Side-chain swaps in a minibinder against a Cytophagales cyclic nucleotide-binding protein

The chemical problem at this site was how to cover a greasy surface without stranding the charges around it. The target, a cyclic nucleotide-binding domain-containing protein from Cytophagales, presented phenylalanines and isoleucines on its strands and more hydrophobic side chains on the adjoining helices, with acids and arginines close by. Taking water away from hydrocarbon generally pays, whereas taking it from a polar group is costly unless a new partner is supplied.

Target sequence: MPLSAESVQAIDQIAWRRNIPKRTILQRAGDICPYFHFIEKGVGRVYYYHNEQEITAWLGFEGQIISAIDSFFTGKPTDYWIEMLEDAQICSICNTDIDWLFTHFPETERLGRLMITENYLRLDERMKLFAFHTAEQRYEILLRQFPDILQRVSLRYIASYLGITQVTLSRIRAEFRQ

Starting minibinder, 66 residues: MRRRSLAELLEELIEAAERGDEERMRETVREIKARKNKGASLIVWLIAQDIDDPENREIIIELLRE

Modelled complex:
């Protein structure tokens, strides 16, 4: 489906492209997150604290969007932190600019629906990861999706993402090396 | 000599995908990524979601990761 030149220009006008250093906190819990961030280069982590324990909610890689969606869609403060784990290049768009875009360039609403659909399907996949799969299967699935993850994300964050301890992850990894 | 706009490149990408022209898809995505347009990669990703042929969709998505 072709976009008009005017729609392309409007999206380009509202896009905010940035270089983000490794370990930058892009979003703090307690603040409002008005942005979707598209990752052009780098890895991001969404995390929260439960009983003072740091828990990885999401890992975002190139070609994916990262955000505190509880805040982005509600306008309320988020429980999530977002940290970039590598030097990154991201493209951000704020929710009010998206509203402006849809109002003035109605054909772009289809893009919003496709974006939401894709992210909804990814949330469904994450729910199924825990509902349908053992820890070993979850690790295999993760490696298949992101073959270079072991070079990019610490084992602590991977274990937290998979809902297991680092000891359990070490045992699983030893079994695959055999 | 005028360089093609982002909109012209995006139209060419859609046309290449519709005819299954993988080499043209690769050339076009690489040219788009070399541009300084702030939203280029995001728009390519969004267009890829709307491509009917899953094989061509995957080619475009892989090229964005490069």
């Amino acid at each position: 489906m072709p976009l008009s030149a005017e729609s392309v220009q409007a999206i380009d006008q509202i896009a905010w492209r940035r270089n983000i250093p490794k370990r930058t906190i892009l979003q703090r819990a307690g603040d409002i997150c008005p942005y979707f961030h598209f990752i052009e280069k780098g890895v991001g982590r969404v995390y929260y604290y439960h009983n003072e324990q740091e828990i990885t909610a999401w890992l975002g890689f190139e070609g994916q969007i990262i955000s505190a969606i509880d805040s982005f869609f509600t306008g309320k403060p988020t429980d999530y932190w977002i940290e970039m784990l590598e030097d990154a290049q991201i493209c951000s768009i704020c929710n009010t600019d998206i509203d402006w875009l849809f109002t003035h360039f109605p054909e772009t609403e289809r893009l919003g629906r496709l974006m939401i659909t894709e992210n909804y399907l990814r949330l469904d996949e994450r729910m199924k990861l825990f509902a349908f799969h053992t820890a070993e299967q979850r690790y295999e699935i993760l490696l298949r999706q992101f073959p270079d993850i072991l070079q990019r994300v610490s084992l602590r964050y991977i274990a937290s993402y998979l809902g297991i301890t680092q000891v359990t992850l070490s045992r699983i990894r030893a079994e695959f090396r055999q | 000599m005028r360089r093609r706009s982002l909109a012209e490149l995006l139209e060419e990408l859609i046309e290449a995908a519709e005819r299954g022209d993988e080499e043209r898809m690769r050339e076009t995505v690489r040219e788009i990524k070399a541009r300084k347009n702030k939203g280029a990669s995001l728009i390519v990703w969004l267009i890829a979601q709307d491509i009917d042929d899953p094989e061509n969709r995957e080619i475009i998505i892989e090229l964005l990761r490069e």

All structures and effects on binding here were computed, and none was measured. Each variant was built on the best design so far, the template, and compared with it.

With K38R, predicted affinity for the target stayed put. The binder's K38, in the loop before helix 3, lay against target A15 and R17, hydrogen bonding to the A15 backbone and, through its own backbone, to D12. Arginine traded the A15 bond for bonds to the backbone of target D12 and Q13, apparently an even exchange. The template kept its lysine.

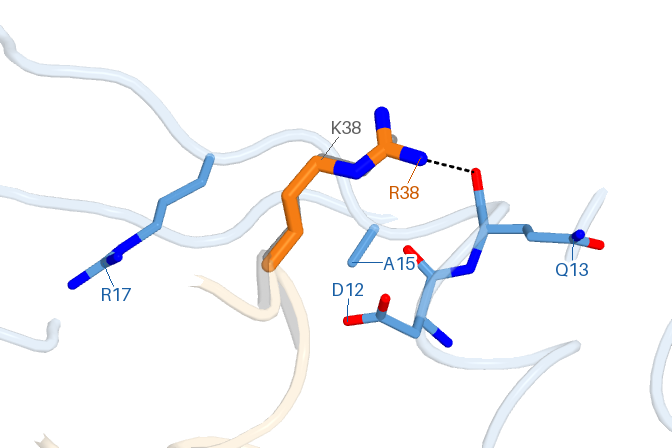
K38R beside target D12, Q13, A15 and R17, with the old side chain gray, the new one orange and target residues blue. These views use one predicted model apiece and draw its polar contacts as dashes; some don't hold up in repeat predictions, and the text doesn't count them.

For predicted binding, I43F was harmful. The isoleucine, on binder helix 3, rested against target I11, and phenylalanine reached L3 and V8 as well. However, binder L10 came away from V8, and the backbone of binder G39 lost its hydrogen bond to target D12. The ring probably made room for itself at its neighbors' expense, and it was dropped.

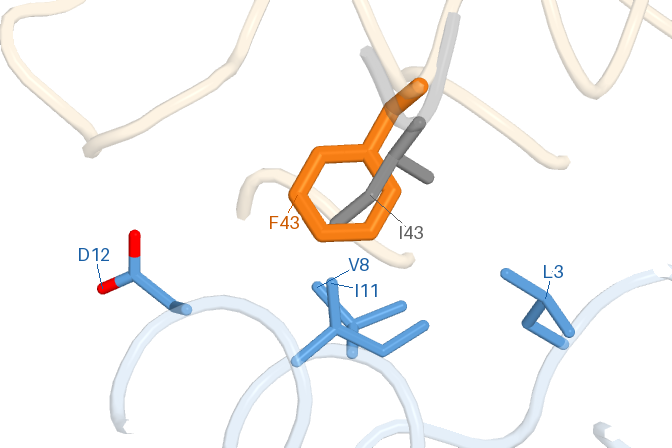
I43F with target L3, V8, I11 and D12.

Relative to the template, K38F+Q49N was likely to be very detrimental to binding. The swaps replaced the loop lysine beside target A15 and R17 and shortened the helix 3 glutamine that met target E118. The binder could no longer be placed reliably, so there were no new contacts to read, and neither swap could be blamed alone.

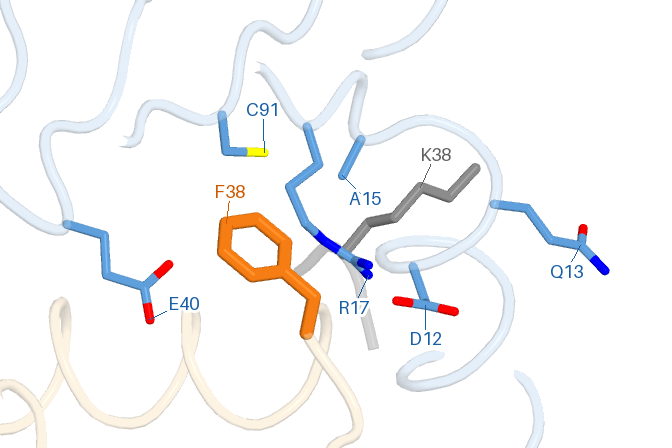
K38F among target D12, Q13, A15, R17, E40 and C91.

In the L42W variant, modelled recognition of the target was about equal to the template's. From helix 3, the leucine touched the target strands at F38, C91 and I93. Tryptophan gave up C91 and reached I65 and M115, while the binder's loop gained backbone hydrogen bonds to target R17. Those gains may have been cancelled by binder G39 losing its bond to D12 and binder W45 leaving I65. Leucine stayed.

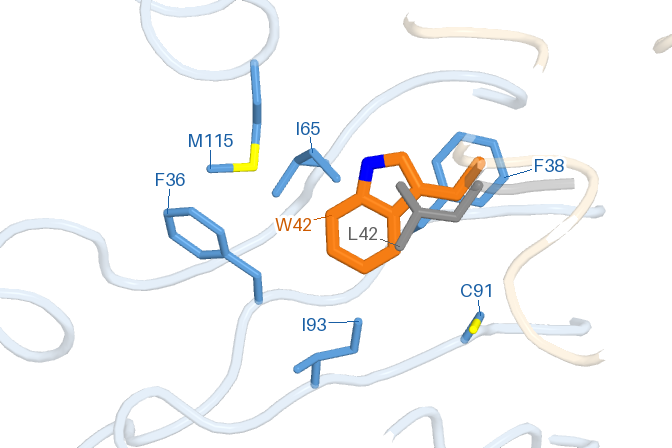
L42W with target F36, F38, I65, C91, I93 and M115.

Honestly, K36W looked like a step backward in the prediction. This loop lysine had no lasting contact with the target, and the tryptophan variant gave no trustworthy bound structure, so the contacts offered no explanation.

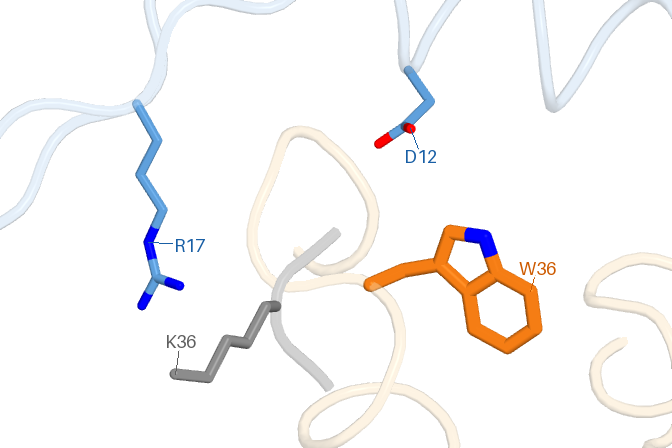
K36W near target D12 and R17.

With I14R, affinity was expected to remain much the same. The isoleucine on binder helix 1 leaned on target P2, whereas arginine found no stable partner, and binder W45 also lost touch with target I65. The P2 contact therefore seemed to contribute little. The template was unchanged.

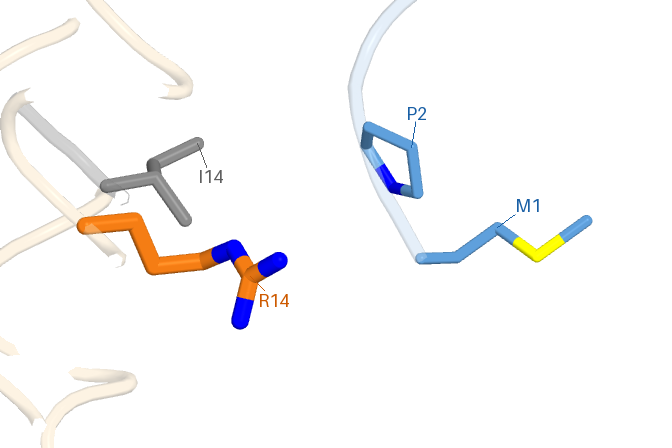
I14R beside target M1 and P2.

For computed binding, R35E was harmful. Neither residue at this loop position engaged the target steadily, yet binder A7 slipped from target V8, binder N37 lost its packing against D12, and binder K38 lost its hydrogen bond to the A15 backbone. Reversing the charge may have unsettled the loop that presented these last residues. Arginine was retained.

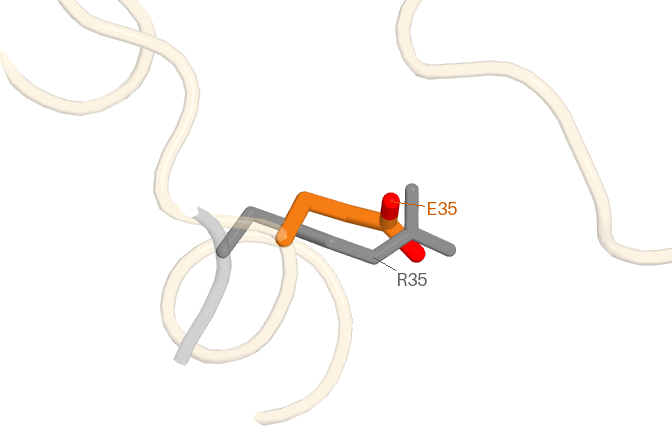
R35E, with no target residue near enough to be drawn.

K38N was likely to benefit binding relative to the template, and it was carried forward. Asparagine made the same contacts as lysine, sitting against target A15 and R17 with hydrogen bonds to D12 and the A15 backbone, so the contacts alone did not explain the gain. A short polar side chain might hold that arrangement with less loss of freedom than lysine or arginine.

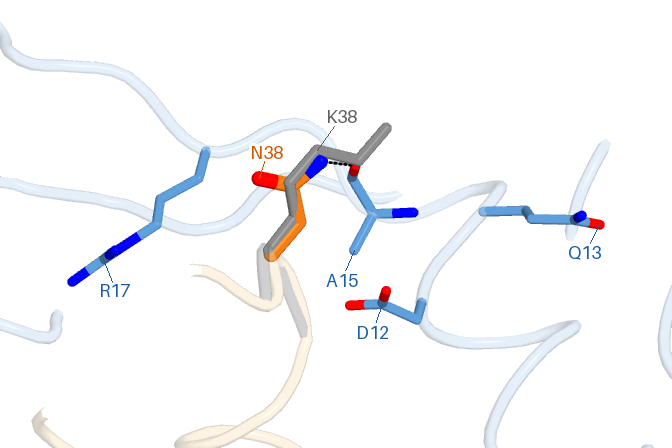
K38N with target D12, Q13, A15 and R17.

In the K36W variant, now made on the N38 template, predicted recognition was again poorer. Lysine only grazed target R17, and tryptophan only grazed D12. Binder S41 gained a hydrogen bond to target E40, but binder W45 parted from M115, which suggested that bulk in the loop had shifted helix 3. The swap was discarded.

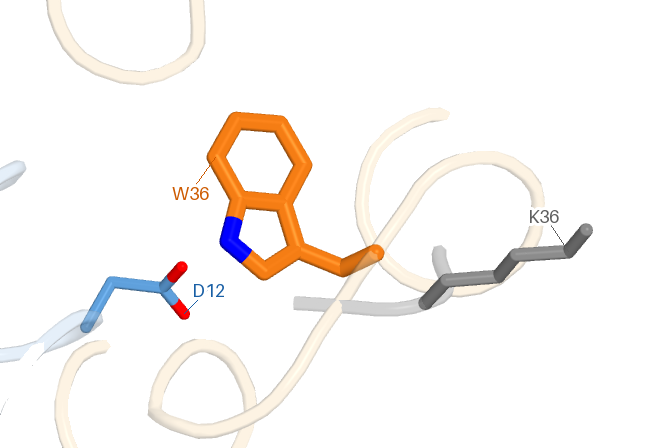
K36W near target D12.

L42F looked like a large improvement in the model and entered the template. Leucine had been touching target F36, F38, C91 and I93. Phenylalanine let go of C91, kept the others and added I11 and M115, bridging the target's strands and helices. It probably filled this hydrophobic pocket better than leucine, with aromatic neighbors to lie against and without the displacements that accompanied tryptophan.

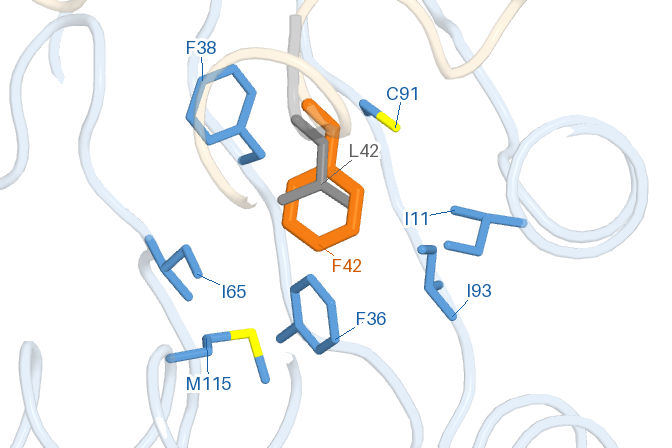
L42F among target I11, F36, F38, I65, C91, I93 and M115.

With D50V, affinity was predicted to decrease. The aspartate on helix 3 formed a salt bridge with target R110, hydrogen bonded to the M1 backbone and touched L114. Valine could make neither polar interaction and merely brushed R110, L111 and L114. A new contact between binder Q49 and L114 evidently did not compensate, and aspartate stayed.

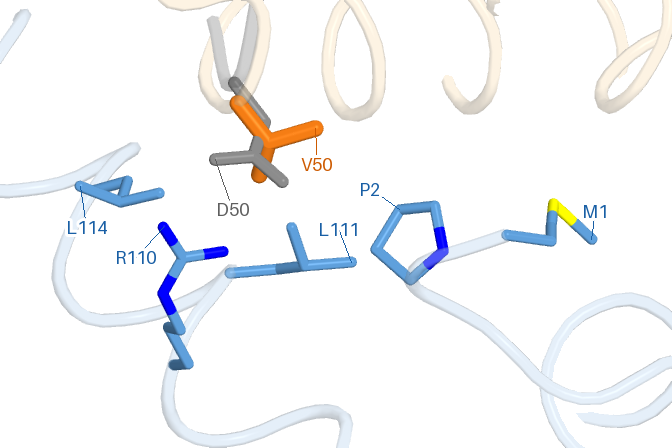
D50V with target M1, P2, R110, L111 and L114.

For predicted binding, F42Q+D50L was severely harmful, and no dependable complex emerged. An amide replaced the ring in the hydrophobic pocket, while a hydrocarbon replaced the acid paired with target R110. Both were plausible chemical mismatches, but their shares of the loss could not be separated.

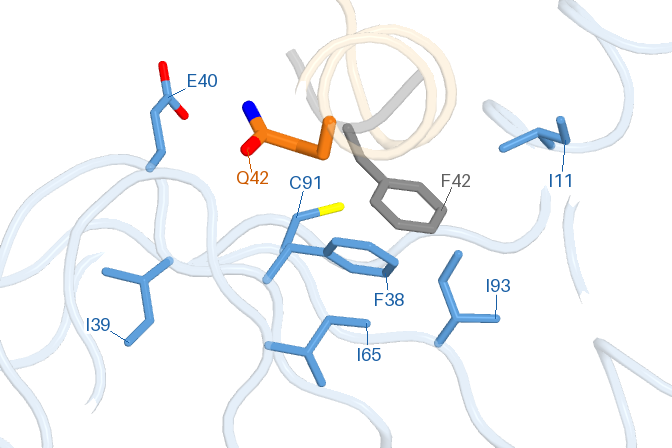
F42Q among target I11, F38, I39, E40, I65, C91 and I93.

Compared with the template, I43Y was likely to be strongly detrimental to binding. Isoleucine had sat against target I11, but with tyrosine the binder's position became uncertain. Taken with I43F, this suggested too little room for an aromatic ring, perhaps compounded by the cost of burying a hydroxyl.

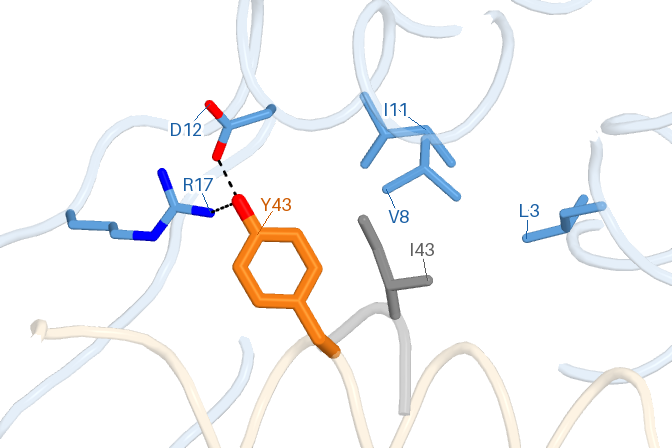
I43Y with target L3, V8, I11, D12 and R17.

In the W45Y variant, computed recognition improved, and this became the template. Tryptophan on helix 3 had covered target F38, G63, I65, M115 and E118, hydrogen bonding to the G63 backbone. Tyrosine kept F38, I65 and M115 and bonded to N119 instead. Elsewhere, binder L10 and I14 reached target M1 and binder Q49 reached L114, although A7 left target V8. The smaller ring and its new polar partner may have let the binder seat better.

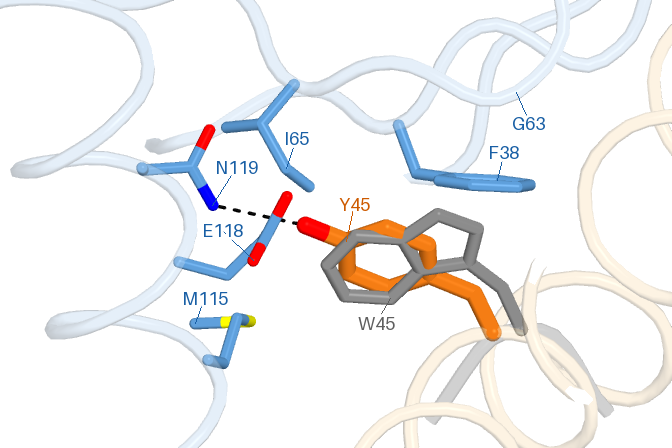
W45Y with target F38, G63, I65, M115, E118 and N119.

Frankly, Q49L looked like a wash in the prediction. Glutamine lay along target L114 and E118, and leucine added M115. Binder A7 regained target V8, but L10 and I14 lost target M1, and D50 lost target L111. Extra hydrophobicity seemed to buy nothing on this partly polar patch, so glutamine remained.

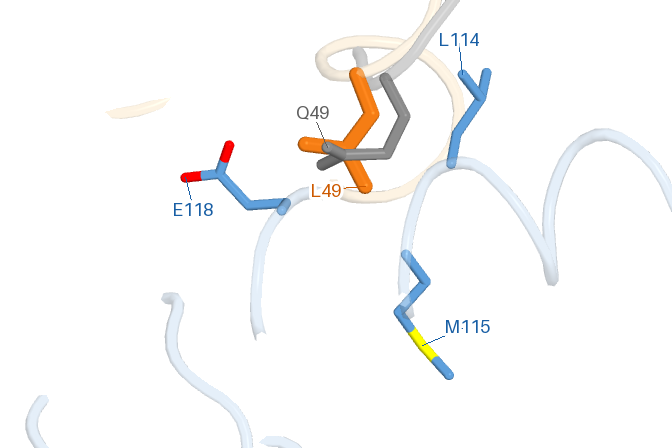
Q49L beside target L114, M115 and E118.

With G39A+I43L, affinity was expected to increase, and both swaps were kept. Alanine in the loop preserved glycine's backbone hydrogen bond to target D12 and added packing against I11 and D12. Leucine touched I11 just as isoleucine had, and binder A7 recovered target V8. The methyl may have filled a small gap or stiffened the loop, or leucine may have suited the helix better; neither swap was tried alone.

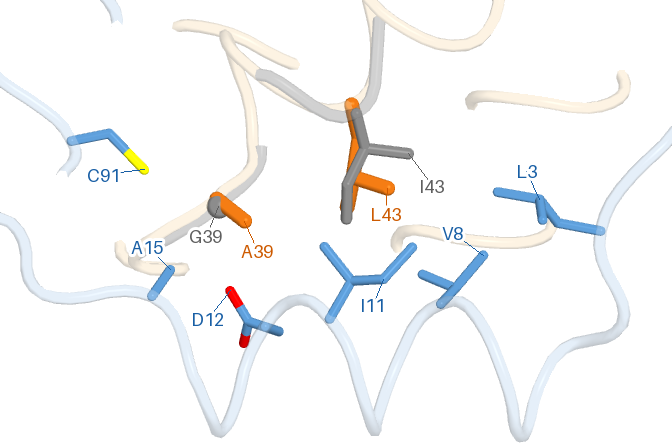
G39A+I43L with target L3, V8, I11, D12, A15 and C91.

For modelled binding, I47Y was inconsequential. The helix 3 isoleucine only skimmed target P2, L3 and L111, whereas tyrosine settled against them and hydrogen bonded to the L3 backbone. Other contacts appeared too, including a bond from binder D50 to the target M1 backbone, but binder L10 lost M1 and I14 lost both M1 and P2. The target's N-terminus seemed simply to have changed partners, and the swap was not adopted.

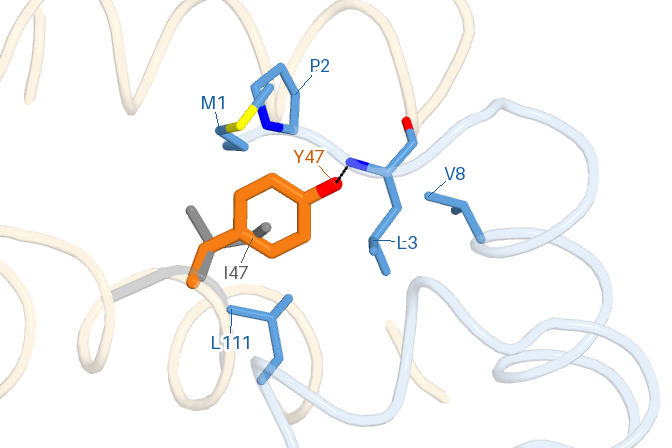
I47Y with target M1, P2, L3, V8 and L111.

E11R+L46N was likely to be highly detrimental to binding relative to the template. On helix 1, arginine touched target P2 where glutamate had touched M1. On helix 3, asparagine still met target L111 and M115, as leucine had. Binder L10 and I14 lost M1, and Y45 exchanged target I65 for G63. An amide pressed against hydrophobic side chains was a reasonable suspect, though the charge reversal could also have contributed. Neither swap was kept.

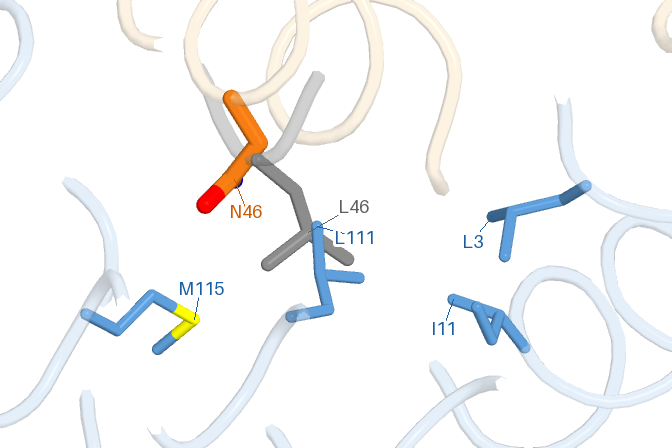
L46N among target L3, I11, L111 and M115.

The best design overall carried K38N+G39A+L42F+I43L+W45Y. It was predicted to bind far better than the starting design, with a confidently modelled interface.

Final sequence: MRRRSLAELLEELIEAAERGDEERMRETVREIKARKNNAASFLVYLIAQDIDDPENREIIIELLRE

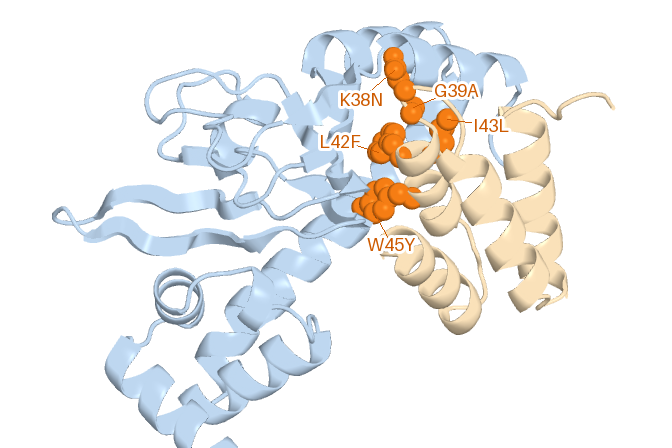
The whole final complex, with the target pale blue, the binder pale orange and the side chains that differ from the start as orange spheres.

The predictions favored a binder whose helix 3 carried the interface with closely fitted side chains. Position 42 did best with phenylalanine, among target I11, F36, F38, I93 and M115. Position 45 preferred tyrosine, which combined hydrophobic contact with a hydrogen bond to target N119. Leucines at 43 and 46 covered target I11 and the L111 and M115 patch, and aspartate at 50 paired with target R110. In the preceding loop, the favored residues were compact, with N37, N38 and A39 gripping the region around target D12, while helix 1 lay along the target's N-terminal segment.

The predictions argued against aromatic rings at binder position 43, tryptophan at 36, glutamate at 35 and loss of the acid at 50. Polar amides at 42 and 46 also looked risky, although that evidence came only from paired swaps. Extra contacts from positions 47 and 49 brought no net gain, so a new contact was best judged alongside what the rest of the interface gave up.